# Mutating a minibinder against a UspA domain

The target was a UspA domain-containing protein from Chloroflexota.

Target sequence: MPTILYPTRGGRSSYPNQDYVFTLAREQHADLLLLYVSNVEFLGMVSRAKVVDIETELDHMGEFLLAMAQERAQKAGVEAEILVRRGDFNEVLRQVIAEHAVDTLVLGAPSEETGLTTLEFLQSLSQNLATESGVHVHLIQDGNPIGVFAPQEGTPDA

Starting binder: MDLEEVERIRRRFGRDEIRRYREGAEELLEYLDELEEEVEDEEDKDAIAKIRDLLEEFRDFLEEVQ

Computed backbone of the complex, before any changes:
């Protein structure tokens, strides 16, 4: 059974991207892993004893918003599992890809993004992830693929 | 959300936990407002604003299913 990994914060702004992921999962007959990664970098700004409470509230939010995404996946005929992790985004991705034998990673780009430099960065990041982790990467924006990257040593064909 | 989604969410999380999550989200929103006033770096402000927007959506969902 192929496995698709989709890191997302959830919420309605991600619904077009969620729909792309559900279609891809049905086409590939894949299981879906919905991943929420708690970004705690802003917590270093406070350096207080309240860090644990903040992390707990963020985890509750991630669990809830991804539970809604899981309900949407079920309605679309897709089997989905929720993973909640804390830490560095790239390190967490590598760990989850290995732990779950992920075949395809789907990454969402911001809908407001119009700069060529930012898109070039995301494309380069996507190719590096594909090659380093041995997975196919779909870079999507507003529900539309803007690049698909295969693991190889050659040039990417985005 | 449709009524069926609301009922599934209520069953999954429970009404007491939904209320607790809403209250926690409101407390964190107030804290983020204070933190944003203390932070000078624009990247940190942008990160806080993005989390605040998502927390507001989270709270609104919780109120919808409450």

All structures and binding changes came from a prediction model's assessment of each variant, not from measurement.

## The binder's N-terminus and central aromatics

The first mutant, M1→Y + R8→K, came out far behind the starting binder in the prediction. Y1 traded packing on target M68 for packing and a hydrogen bond with target R12, while K8 still touched target E71 but lost arginine's salt bridge. Either loss may have mattered, and the starting design remained the baseline.

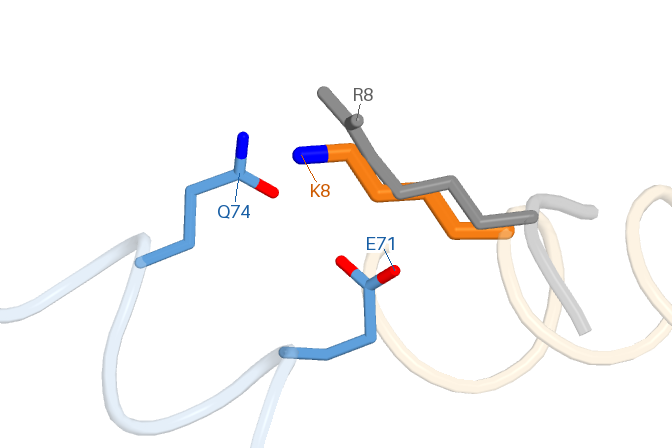
R8→K beside target E71 and Q74, with the old side chain in gray, the new one in orange and target residues in blue. These views use one predicted model apiece and draw its polar contacts as dashes; a bond that most other predictions lack is treated as absent in the text.

D2→W + L62→W also had a strongly negative predicted effect. Binder D2 had paired with target K75, and L62 had rested against target F64. The model could not place this mutant reliably, so a lost charge pair and crowding by tryptophan were only plausible explanations.

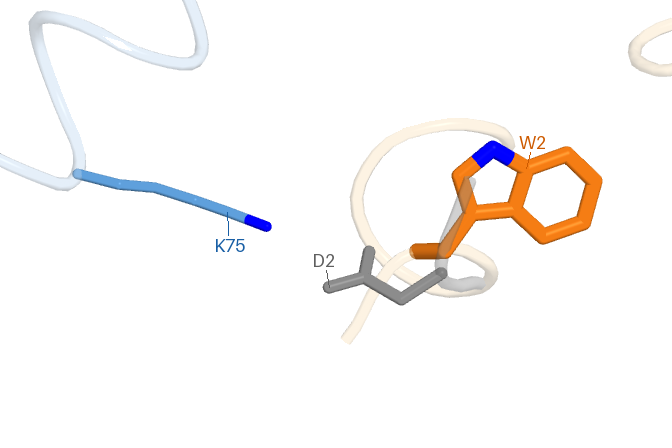
D2→W near target K75, with the mutant laid onto the baseline's pose.

With R12→I + F58→V, the binder was much less likely to bind, by the model. Its R12 had touched target A67 and hydrogen-bonded to target Q70, while F58 had covered target M61 and F64. No dependable pose emerged, but isoleucine cannot make that hydrogen bond, and valine offers far less surface than a ring.

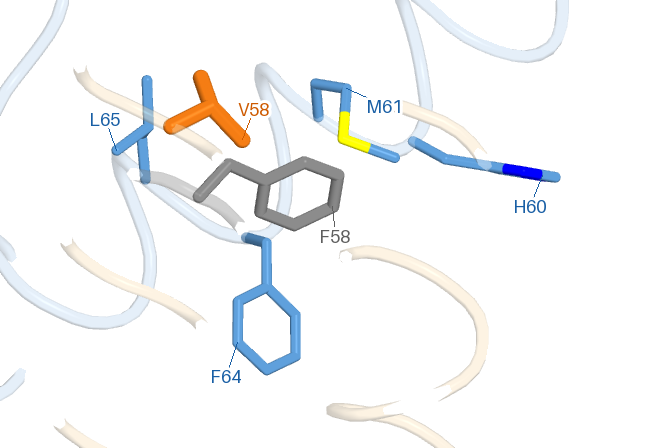
F58→V with target H60, M61, F64 and L65.

Y31→F + F58→Y came out ahead in the prediction and became the baseline. F31 kept target V46 and I54 and added target K50; Y58 kept target M61 and F64 and added target L65. Binder Y21 also gained a hydrogen bond to target E63. The rings may have fitted more closely, though neither mutation was tested alone.

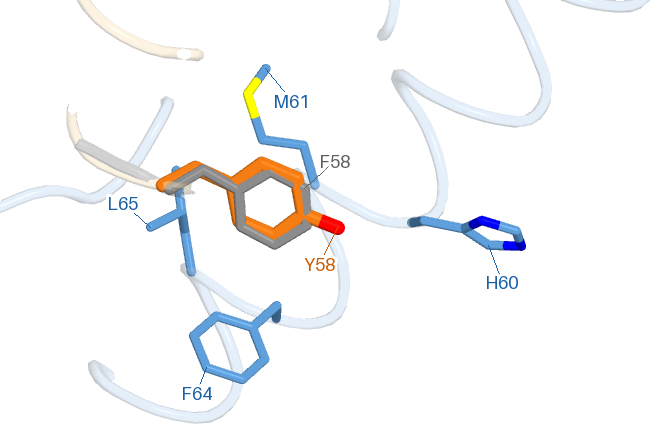
F58→Y with target H60, M61, F64 and L65.

For Y21→T + F61→E, the predicted effect was strongly negative. Y21 had contacted target H60 and E63, and F61 had lain against target R12, F64, L65 and M68. The mutant's placement was uncertain, but removing two rings and putting a carboxylate on a largely hydrophobic patch was probably costly.

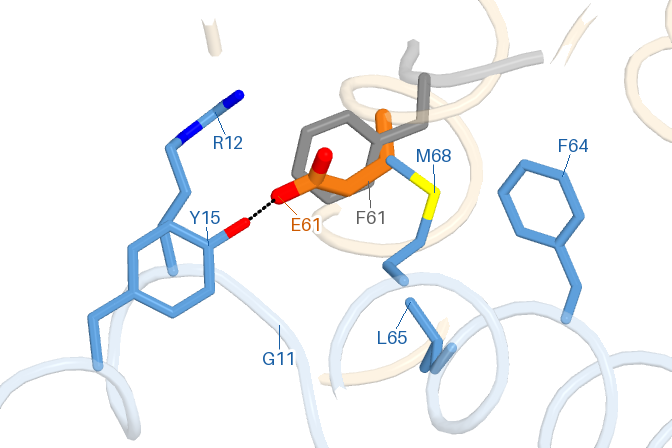
F61→E with target R12, Y15, F64, L65 and M68.

## Around target R9, F42 and A67

D2→Y + F13→K + F31→R + L54→H fell far behind in the prediction. Y2 gave up the salt bridge to target K75 to lie against target R12 and Y15, and K13 lost target A67. R31 exchanged its packing for a salt bridge to target D53, while H54 hydrogen-bonded to target R9 and Y36 but left target L65. The new polar contacts apparently did not repay the losses.

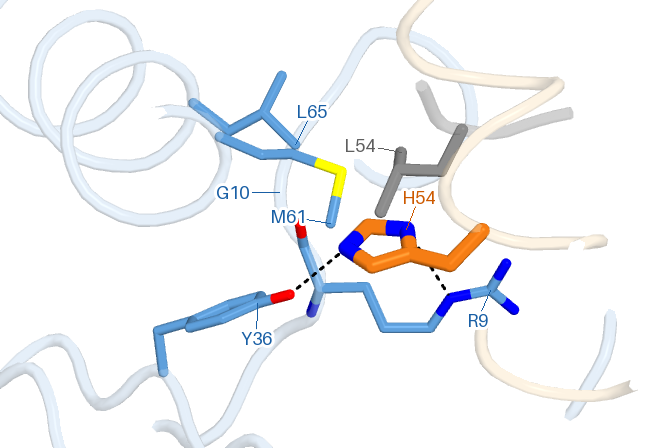
L54→H among target R9, G10, Y36, M61 and L65.

The model rated F13→H + L35→V much less likely to bind. H13 held target F64 but not A67, and the shorter V35 no longer reached target F42 and M45. Binder R12 also left target A67, despite gaining a salt bridge to target E71. Thinner hydrophobic cover at two separate sites was a likely cause.

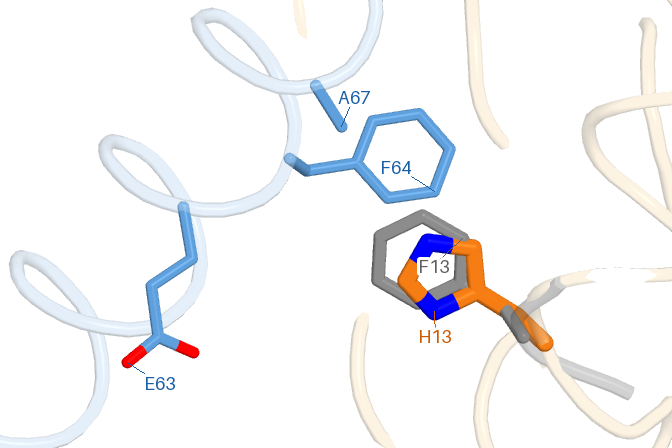
F13→H beside target E63, F64 and A67.

D44→V + R52→I + L54→S + Q66→L left the prediction about level and was not kept. V44 picked up target F42, while I52 and L66 made no lasting contact. S54 lost packing on target R9 and L65 but hydrogen-bonded to that arginine, so gains and losses may have cancelled.

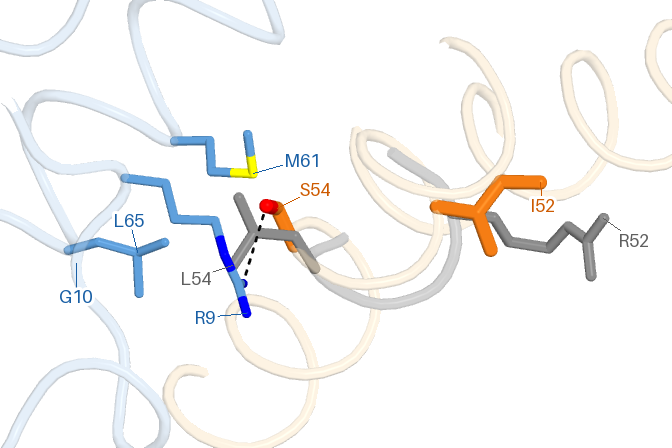
L54→S and R52→I, shown with target R9, G10, M61 and L65.

## Helix 1 and the flanks of the interface

The predicted effect of E5→M + I9→L was positive, and both mutations entered the baseline. M5 replaced a salt bridge to target K75 with packing on target M68 and E71, and position 9 shifted from target F64 to M68. Together they may have given that target methionine a better nonpolar cover.

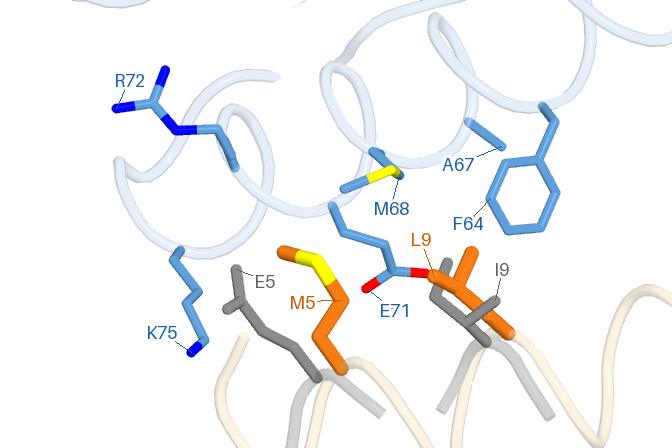
E5→M and I9→L along target F64, M68, E71 and K75.

D2→P + L32→F made little predicted difference and was set aside. P2 lost the salt bridge to target K75, and binder L9 slipped off target M68. F32, however, settled against target F42, which leucine had only grazed, perhaps compensating.

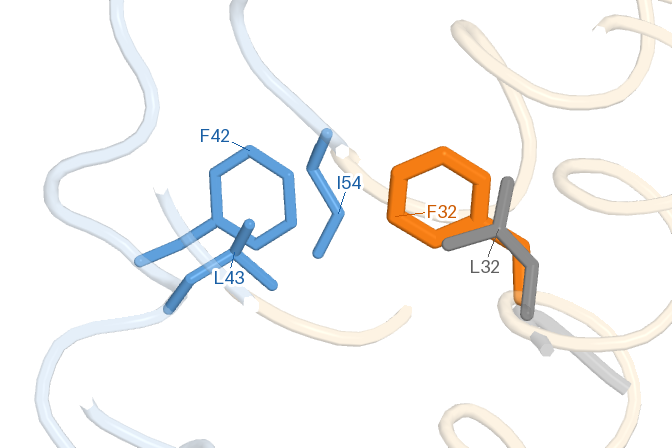
L32→F with target F42, L43 and I54.

K50→R + L62→R left the binder far less likely to bind, by the model. R50 brought its positive charge close to target R9, and R62, although still against target F64, put a charge where leucine had been. Binder M5 and L9 both lost target M68. Repulsion and the cost of burying a charge could each have contributed.

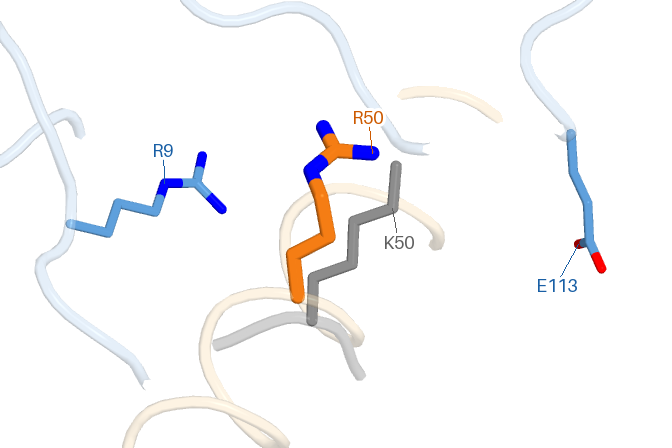
K50→R near target R9 and E113.

F13→K + I51→W drew roughly even in the prediction, so the baseline stood. K13 lost phenylalanine's contacts with target E63, F64 and A67. Where I51 had merely brushed the target, W51 spread across target R9, Y36, S38, F42, L58 and M61. A useful tryptophan might have masked a harmful lysine, but the pair could not establish that.

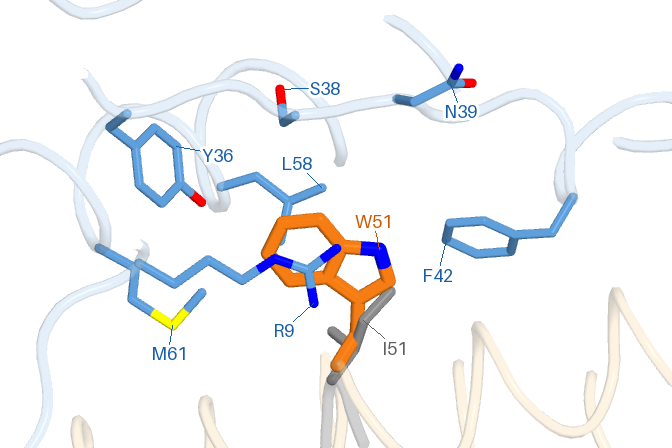
I51→W among target R9, Y36, S38, F42, L58 and M61.

## Along binder helices 2 and 3

The predicted effect of E4→D + Y21→W was neutral, and neither mutation was kept. D4 lost a marginal contact with target K75. W21 stayed on target H60 and exchanged the hydrogen bond to target E63 for packing on target F64, suggesting that this bond was replaceable.

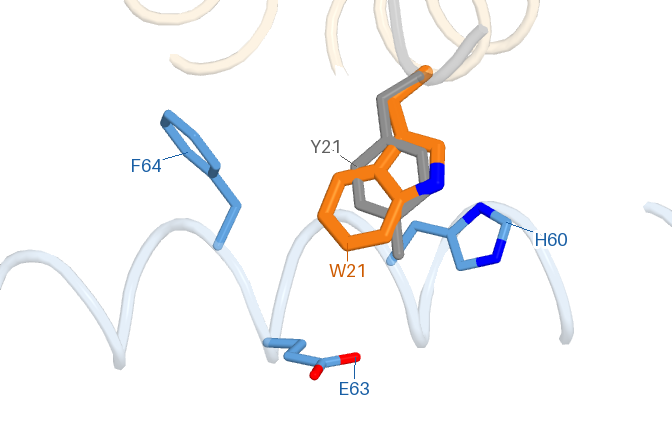
Y21→W beside target H60, E63 and F64.

R22→K + I48→L was about as likely to bind, by the model, and the baseline again stood. Position 22 had no stable target contact with either side chain, and position 48 simply moved from target F42 to M45, one hydrophobic partner for another.

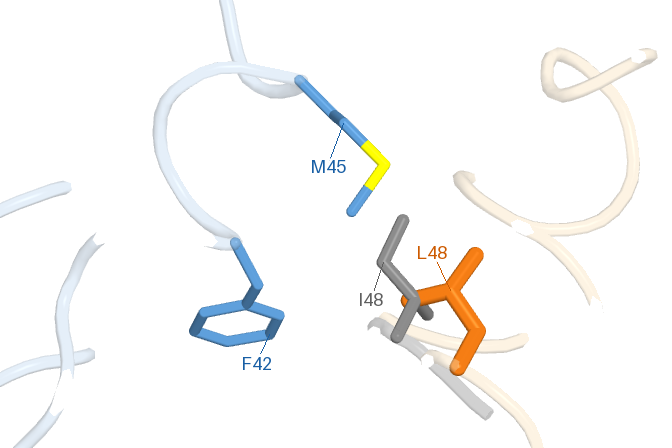
I48→L with target F42 and M45.

M5→E + G24→S + F31→Y + Y58→F came out behind in the prediction. E5 regained the salt bridge to target K75 but lost target M68, S24 skimmed target E57 as glycine had, and binder Y21 lost its hydrogen bond. Y31 added target K50, and F58 retained tyrosine's partners, so the rings' contacts did not explain the drop. Three mutations were reversions, which supported the earlier gains without singling one out.

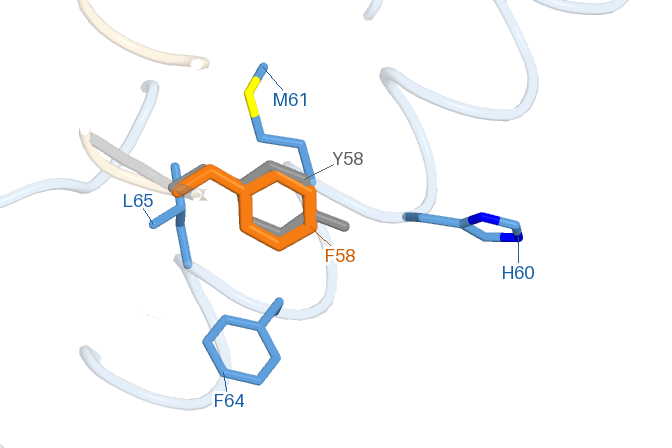
Y58→F with target H60, M61, F64 and L65.

E34→K + D44→V + R52→I + L54→E was more likely to bind, by the model, and all four mutations were kept. E54 lost target L65 but still lay against target R9 and M61, and now formed a salt bridge with that arginine. K34 and I52 made no lasting contact, and V44 only brushed target F42 and M45. Elsewhere, binder L28, L35 and Y58 gained packing. Since V44 and I52 had also appeared in a neutral mutant, the salt bridge seemed the likeliest contributor, though it was never isolated.

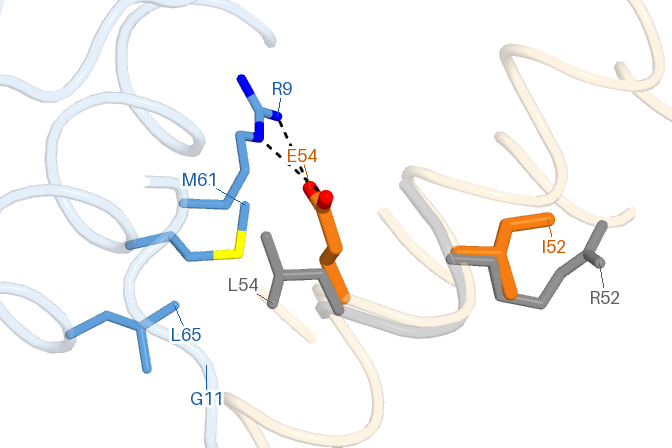
L54→E and R52→I, shown with target R9, G11, M61 and L65.

## The whole interface

That mutant was the best overall, far ahead of the start in the prediction and with a confidently modelled interface. It carried E5→M + I9→L + Y31→F + E34→K + D44→V + R52→I + L54→E + F58→Y.

Final binder: MDLEMVERLRRRFGRDEIRRYREGAEELLEFLDKLEEEVEDEEVKDAIAKIIDELEEYRDFLEEVQ

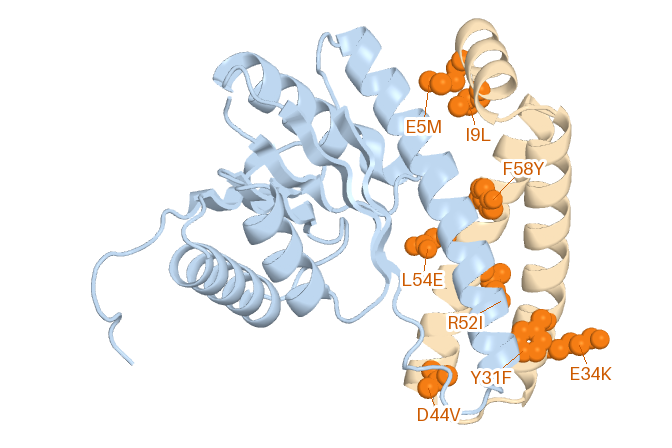
The final complex, with the target in pale blue, the binder in pale orange and side chains that differ from the start as orange spheres.

The predictions favored broad hydrophobic cover of target M61, F64, L65 and M68, supplied by aromatic rings at binder positions 13, 58 and 61 and aliphatic side chains at 9, 55 and 62, with methionines nearby at 1 and 5. Either tyrosine or tryptophan at 21 served against target H60. A second patch, target F42, M45, V46 and I54, took nonpolar residues at binder positions 28, 31, 35, 48 and 51.

Around these patches, the favored design matched charges: binder E54 with target R9, binder R8 and R12 with target E71, and binder D2 and E4 with target K75, although individual bridges to that lysine appeared expendable. The changes to avoid, all inferred from combined mutations, were shrinking the central rings or L35, placing charge at 61 or 62, putting tryptophan at 2 and 62, and bringing an arginine up against target R9.